# Antibody Fv variants against the antitoxin HigA

## The starting design and its site

The starting design is an antibody Fv modelled against a largely helical, acidic face of HigA, an HTH-type transcriptional regulator and antitoxin from Bacteroidota. All structures and binding outcomes here are computed, and none is measured.

Target sequence: MRHINSEKEYNALVNRVNELLEVVSDTNWDTSPEAVELDILSSLIEEYESKQYPIELPSLPDIIKFRMEEMKLNQVQVAELLNVSPSRISEYISGKTEPTLKIGRALCEKLGISPSIILGVTPSNLYRQVV

Starting design: VH: QVQLVQSGAEVKKPGASVKVSCKASGYYFTLYNINWMRQAPGQGLEWMGWINPKNGDTKYADKFQGRVTFTLDTSISTAYMELSRLRSDDTAVYYCARQSFSPRYFGYWGQGTLVTVSS VL: DVVMTQSPLSLPVTLGQPASISCRSSQSLLGGRGNNLLHWYLQKPGQSPQLLIYKASNRASGVPDRFSGSGSGTDFTLKISRVEAEDVGVYYCMQSFQEPPTFGQGTKLEIK

Here is the predicted structure of the unmutated complex.
Amino acid sequence: MRHINSEKEYNALVNRVNELLEVVSDTNWDTSPEAVELDILSSLIEEYESKQYPIELPSLPDIIKFRMEEMKLNQVQVAELLNVSPSRISEYISGKTEPTLKIGRALCEKLGISPSIILGVTPSNLYRQVV
Amino acid sequence: QVQLVQSGAEVKKPGASVKVSCKASGYYFTLYNINWMRQAPGQGLEWMGWINPKNGDTKYADKFQGRVTFTLDTSISTAYMELSRLRSDDTAVYYCARQSFSPRYFGYWGQGTLVTVSS
Amino acid sequence: DVVMTQSPLSLPVTLGQPASISCRSSQSLLGGRGNNLLHWYLQKPGQSPQLLIYKASNRASGVPDRFSGSGSGTDFTLKISRVEAEDVGVYYCMQSFQEPPTFGQGTKLEIK
Repeated sequence: MRHINSEKEYNALVNRVNELLEVVSDTNWDTSPEAVELDILSSLIEEYESKQYPIELPSLPDIIKFRMEEMKLNQVQVAELLNVSPSRISEYISGKTEPTLKIGRALCEKLGISPSIILGVTPSNLYRQVV
Repeated sequence: QVQLVQSGAEVKKPGASVKVSCKASGYYFTLYNINWMRQAPGQGLEWMGWINPKNGDTKYADKFQGRVTFTLDTSISTAYMELSRLRSDDTAVYYCARQSFSPRYFGYWGQGTLVTVSS
Repeated sequence: DVVMTQSPLSLPVTLGQPASISCRSSQSLLGGRGNNLLHWYLQKPGQSPQLLIYKASNRASGVPDRFSGSGSGTDFTLKISRVEAEDVGVYYCMQSFQEPPTFGQGTKLEIK
């Protein structure tokens, strides 16, 4: 069976799955011709996703909010941890302002946010070999 | 890399409500249903229901009908489970999981959220 | 609801030896296209469940080939050809043939 080899192929099959899900129901999900196609596409898509598909990194604003909830911190407390003003934290959370590398380092060290999210880049297989 | 990250542990009194979040990443959030399971200490897995992020449809297991509500915030790829009128026997680890669209197994699970209900 | 029954519930195994876990359903899990809608999960100590086998016999991505699944209809078996220390945990079968999906009681595998 051919494997998905590119993001373009992946997106095409995701679009096809969305079409099929419009016609497959709890009553015919196993028996219809559309269900046969879904079963094949499911295997291809999930194989690609399990290997190296970085569809989208969580956004930095979202992860900051998530870490604040986990750590039970309000914006003033986060501002103290990062040594910035509370208005600057509000800007990071809204996405209006991108933090500097210095603040990014503090986000990594103080809130435990991964460097990949802070920099907005997806690690490659080469990065996994080095790191 | 597909990942589901849940909110932290909760301690509640009987009669209260709890809301657990499940943030998804690494895939198209609206492509797959999110299911919720729970596991009481030392016990097996119990299915609670699912929510379809594409259209907001929900299904609740009969046992939880009327006490559980699933919701979404698709703008942040997050599903929520709220359980109300908590009892001591609701003490469990609660899991979200992504359901394959065929043959509907649970391929990816969140790390679990311990909810403790005590007076 | 479909009742899933596992045996044994406790499985002490010597390191390097084979292990076998049985799962029986109260009704056939064989779908209209010939797939058995029975899946196996491992929950390692302190972790969430992880998919091992789907559709009775297909290994999930990253699962070692020492794990294999077999069976059809109502009787299913998970086998580990050579048990390693990392295989310790609770094994669950689950059916997705009809709602609600249901799990077996679990089989706790331990190294003796």

Binder residues are marked HC (heavy chain) or LC (light chain), and numbering is sequential along each chain.

HC Y28 and HC L31 of CDR-H1 rest on target Y10, V14 and V17, while HC K54 forms a salt bridge with target E22. CDR-H3 lies along a second helical stretch, with HC F101 against target L38 and S42 and HC S102 hydrogen-bonded to target D39. Further along, HC Y105 engages target E46, and HC Y32 and HC R98 engage target E49. A target loop presents W29 to HC R104 and LC L37, and D30 to LC G32 and LC R33.

Each mutant is built on and compared with the working design, the best one so far.

## The rim near target E46 and S50

HC Y108H has a neutral predicted effect. The CDR-H3 tyrosine only grazes target E46, E49 and S50, whereas histidine hydrogen-bonds to target E46. The pose shifts, and HC Y32, HC K54 and HC S102 each lose a hydrogen bond, which may offset the gains. Tyrosine stays.

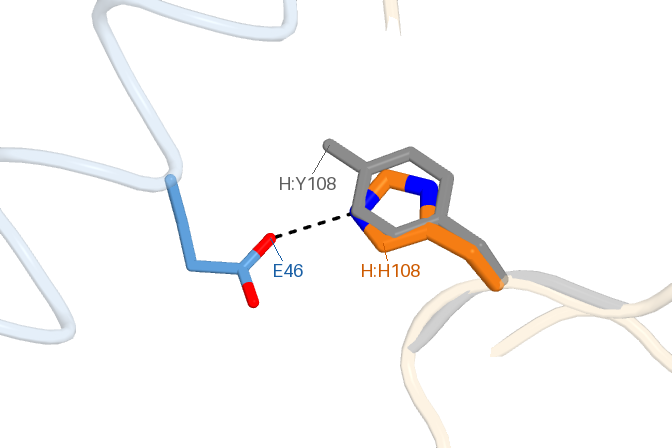
HC Y108H beside target E46, with the old side chain in gray, the new one in orange and the target residue in blue. Throughout, dashed lines are the polar contacts of just the one model drawn; the text goes by what most predictions agree on, which may be fewer bonds.

For LC S61T, the predicted effect is also neutral. This CDR-L2 serine hydrogen-bonds to target S50, which threonine scarcely contacts. The bond therefore seems to contribute little, and the substitution is not kept.

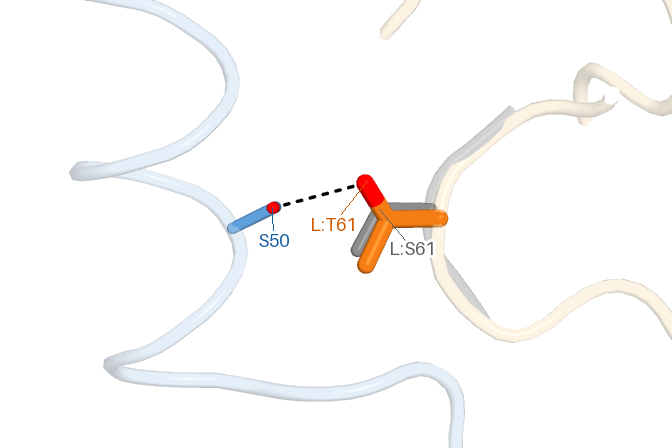
LC S61T beside target S50.

## Heavy-chain contacts on the helices

HC S102Q leaves predicted binding about the same. Serine hydrogen-bonds to target D39 and, through its backbone, to target S42. In a shifted pose, the longer glutamine lies against target W29 and L38 instead, apparently an even trade of polar contacts for packing. Serine is retained.

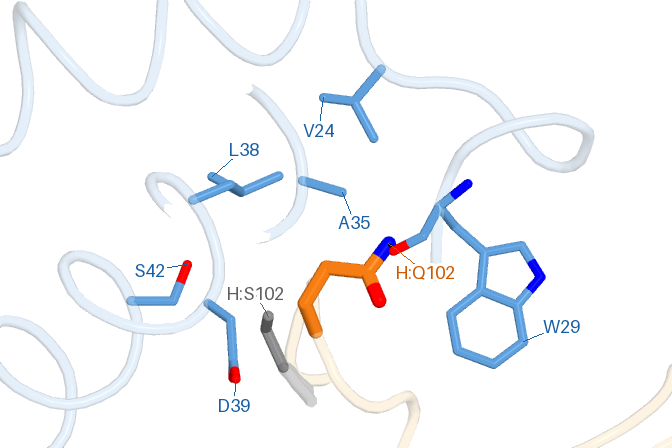
HC S102Q among target W29, L38, D39 and S42.

The predicted effect of HC L31Y is negative. Leucine sits on target V14 and V17, an aliphatic patch suited to its greasy side chain. With tyrosine, the complex cannot be placed reliably. The ring may be too large for the space, and leucine stays.

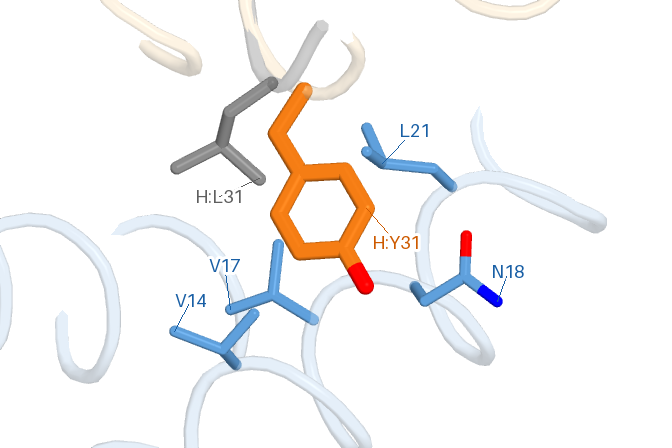
HC L31Y facing target V14, V17, N18 and L21.

HC R98N+S100Y+R104F has a strongly negative predicted effect and is set aside. It removes two salt bridges, from HC R98 to target E49 and from HC R104 to target D26, and puts a large ring where HC S100 brushes target E46. No dependable pose emerges. Losing two positive charges against an acidic surface is a plausible cause, but the three substitutions cannot be separated here.

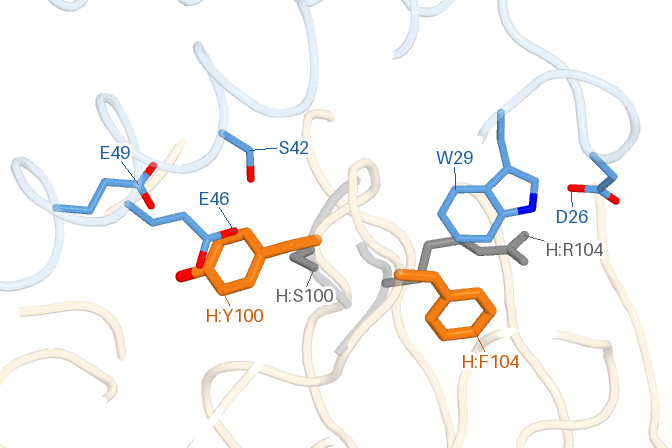
HC S100Y+R104F, laid onto the earlier pose, with target D26, W29, S42, E46 and E49.

With HC R98Y alone, the predicted effect is negative. Tyrosine cannot replace the salt bridge from arginine to target E49, and the binding mode again becomes uncertain. The charge pair probably helps position the Fv, although poor fit of the ring could also contribute. Arginine stays.

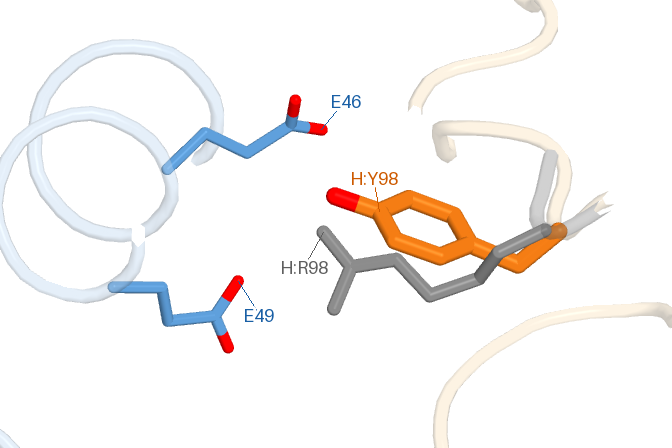
HC R98Y, laid onto the earlier pose, near target E46 and E49.

HC Y28D+S102T+P103H gives a negative predicted effect and is not carried forward. Beforehand, HC Y28 covers target Y10 and V14 and hydrogen-bonds to target N11, HC S102 bonds to target D39, and HC P103 makes only glancing contact. The mutant has no well-defined pose. Exchanging an aromatic ring for a short acid may be costly on this target, but either CDR-H3 change could share the blame.

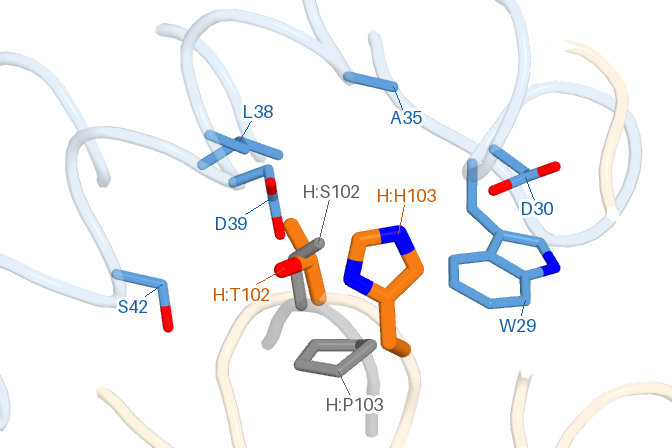
HC S102T+P103H, laid onto the earlier pose, near target W29, D30, L38, D39 and S42.

## The target W29 loop and the adjoining helical surface

LC L37Y has a positive predicted effect and enters the working design. Leucine at this CDR-L1 position contacts only target W29. Tyrosine keeps that contact, extends to target D30 and hydrogen-bonds to it. A ring tipped with a hydroxyl appears well matched to a tryptophan next to an aspartate. As the pose adjusts, LC F97 also reaches target W29, and LC R33 trades packing against target D30 and D39 for target T31.

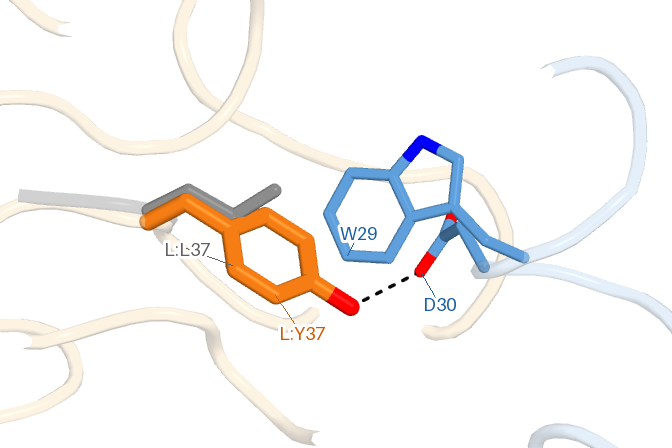
LC L37Y beside target W29 and D30.

For HC F101N, the predicted effect is positive, and asparagine is carried forward. Phenylalanine contacts target V17, L21, L38, L41 and S42, of which asparagine retains only L21 and L38. In the shifted pose, HC Y32 gains packing against target E46 and HC S102 against target D39, although HC S102 loses its backbone bond to target S42. A smaller residue may let its neighbours settle, but the contacts do not clearly explain why less hydrophobic packing is favored.

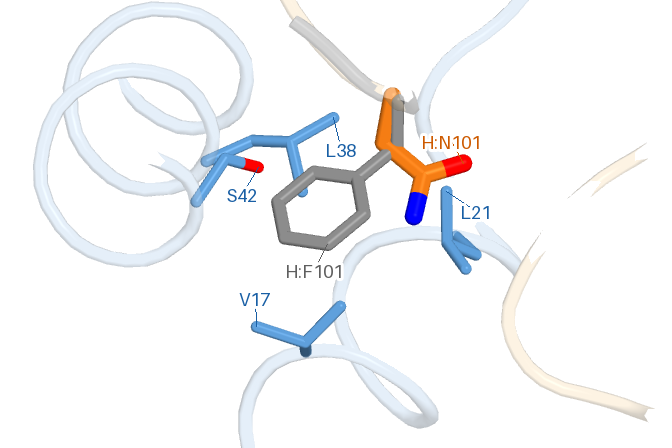
HC F101N facing target V17, L21, L38 and S42.

The predicted effect of LC G31Y is strongly negative. Glycine lies just within reach of target D30, while tyrosine spreads over target W29, D30 and T31. However, the Fv moves, breaking the backbone hydrogen bond from LC G32 to target D30 and the salt bridge from HC K54 to target E22. The added bulk seems to displace more valuable interactions than it creates. Glycine stays.

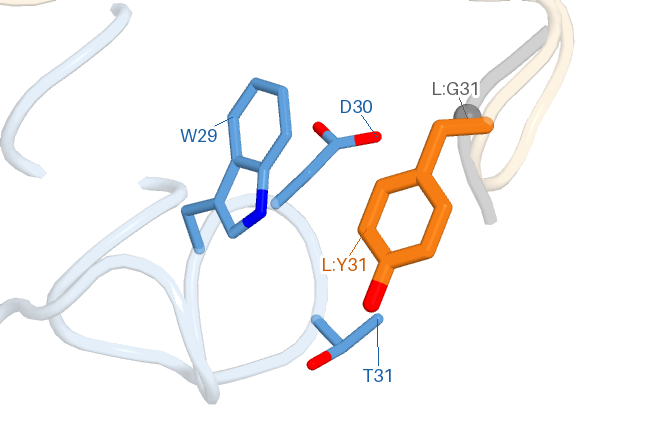
LC G31Y against target W29, D30 and T31.

## CDR-H1 near target E49

HC Y27I produces a negative predicted effect and is dropped. Tyrosine only skims target E49. Isoleucine rests against target Y53, and the HC N-terminus gains contacts with target Y53 and I55. Meanwhile, HC Y32 loses its packing against target E46 and E49, which suggests that HC Y27 matters by supporting its own loop.

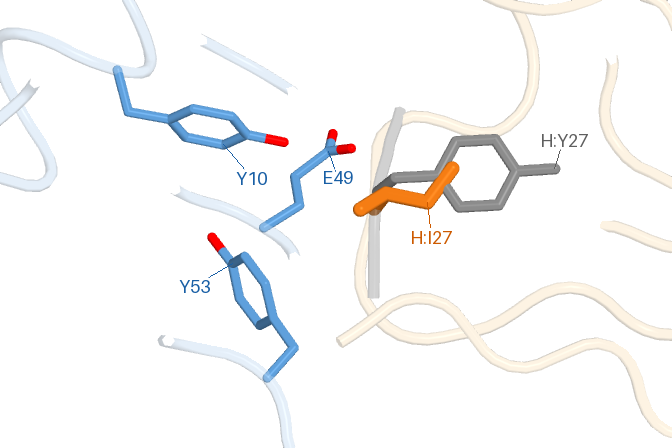
HC Y27I with target Y10, E49 and Y53.

For HC G26M+Y32H+Y108S, the predicted effect is negative, so the working design is unchanged. HC Y32 lies against target E46 and E49 and hydrogen-bonds to the latter, whereas histidine keeps only a marginal contact with target E46. HC position 26 has no persistent target contact in either form, and HC position 108 loses a faint one with target S50. The lost HC Y32 interactions are a plausible cause, but the pose shifts and no mutant isolates that substitution.

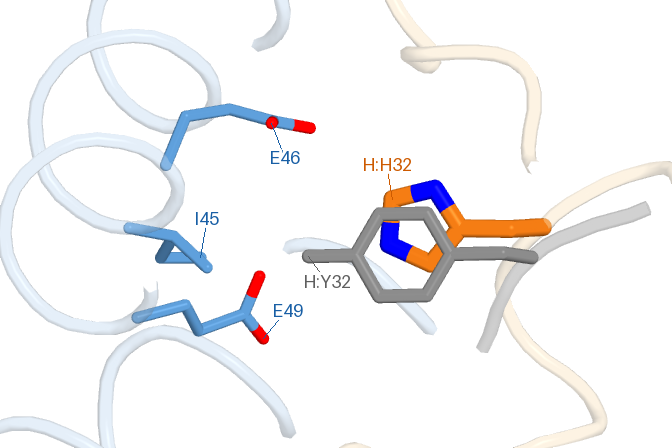
HC Y32H near target I45, E46 and E49.

## CDR-H3 and CDR-L1 around target D39

HC P103S+R104Y+Y105H has a positive predicted effect, and all three substitutions join the working design. HC position 103 makes no lasting target contact before or after. HC R104, by now without its salt bridge to target D26, leans on target W29, and tyrosine does the same. HC H105 gives up the tyrosine's hydrogen bond to target E46, but HC S100 forms one in the new pose.

Elsewhere, HC L31 and HC K54 gain packing, HC N101 and HC S102 lose some, and HC R98 loses a salt bridge to target E46. An aromatic partner for the tryptophan or a reseated loop could explain the improvement, but no single substitution can be credited.

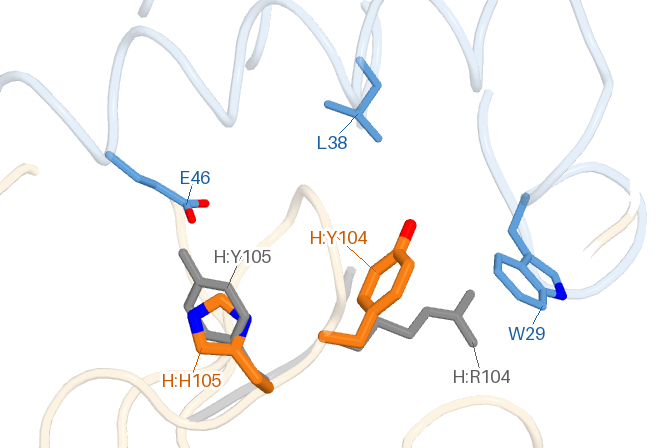
HC R104Y+Y105H with target W29, L38 and E46.

The predicted effect of HC Y28T + HC S102I + LC Y37L is strongly negative, and the mutant is discarded. HC T28 still reaches target Y10 and V14 but loses the bond to target N11. HC I102 replaces hydrogen bonds to target D39 and S43 with packing against target S42, S43 and E46. LC L37 contacts target N28 in place of W29 and D30, and the shifted pose breaks the salt bridge from LC K55 to target D39. Reversing the favorable LC L37Y probably contributes, although each substitution's share is unknown.

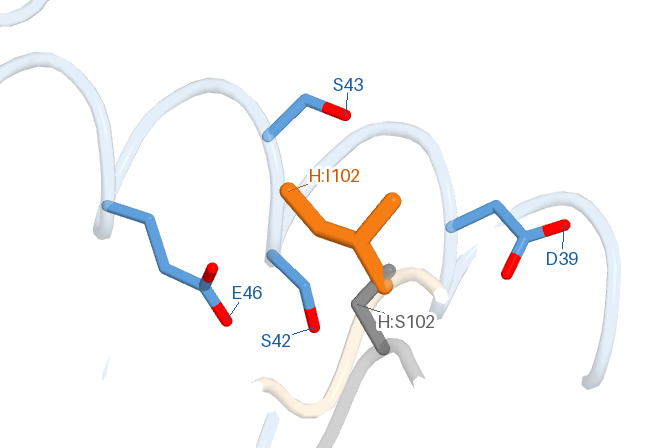
HC S102I facing target D39, S42, S43 and E46.

LC R33K is neutral in its predicted effect. Lysine preserves the salt bridges to target D30 and D39 and the hydrogen bond to the target D30 backbone. Packing against target T31 and V36 disappears as the pose shifts, while LC N35 gains a bond to target D39. Positive charge seems to matter more here than side-chain shape. Arginine is retained.

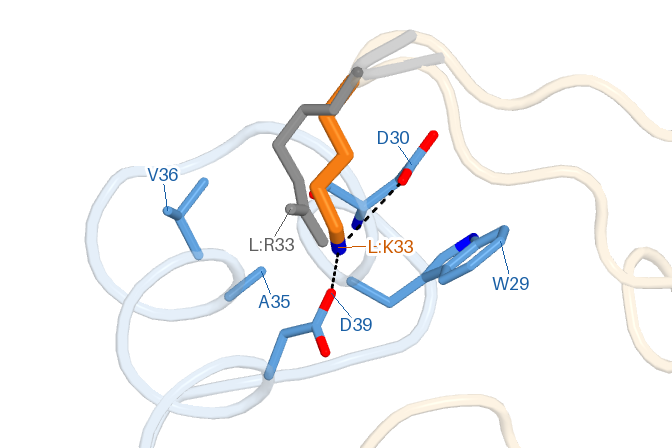
LC R33K among target W29, D30, A35, V36 and D39.

## The interface as a whole

The best design combines HC F101N+P103S+R104Y+Y105H with LC L37Y. Its predicted binding is far better than that of the starting design, and its interface is modelled with moderate confidence.

Final design: VH: QVQLVQSGAEVKKPGASVKVSCKASGYYFTLYNINWMRQAPGQGLEWMGWINPKNGDTKYADKFQGRVTFTLDTSISTAYMELSRLRSDDTAVYYCARQSNSSYHFGYWGQGTLVTVSS VL: DVVMTQSPLSLPVTLGQPASISCRSSQSLLGGRGNNYLHWYLQKPGQSPQLLIYKASNRASGVPDRFSGSGSGTDFTLKISRVEAEDVGVYYCMQSFQEPPTFGQGTKLEIK

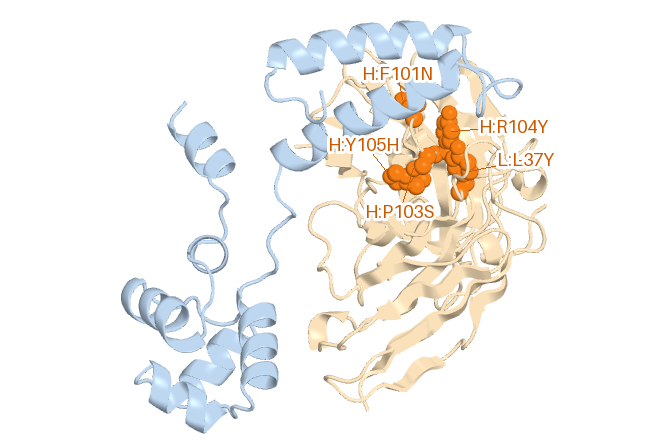
The final complex, with the target in pale blue, the binder in pale orange and the side chains that differ from the start as orange spheres.

The predictions favor a binder that meets the target's acids with positive charges: HC R98 at target E49, HC K54 at target E22, LC K55 at target D39, and arginine or lysine at LC position 33 between target D30 and D39. They also favor aromatic residues around target W29. The clearest case is LC Y37, which adds a hydrogen bond to target D30, while HC Y104 is supported only as part of a combination.

Along the helices, the favored design has tyrosines at HC positions 28 and 32 and leucine at HC position 31. Small polar residues at HC positions 100 to 102 supply hydrogen bonds to target D39, S43 and E46, with asparagine preferred to phenylalanine at HC position 101. The rim tolerates HC Y108H and LC S61T without gain.

The predictions disfavor a bulky tyrosine at position 31 of either chain, isoleucine in place of HC Y27, and loss of the HC R98 charge. More generally, they argue against adding local packing at the expense of established contacts elsewhere in the interface.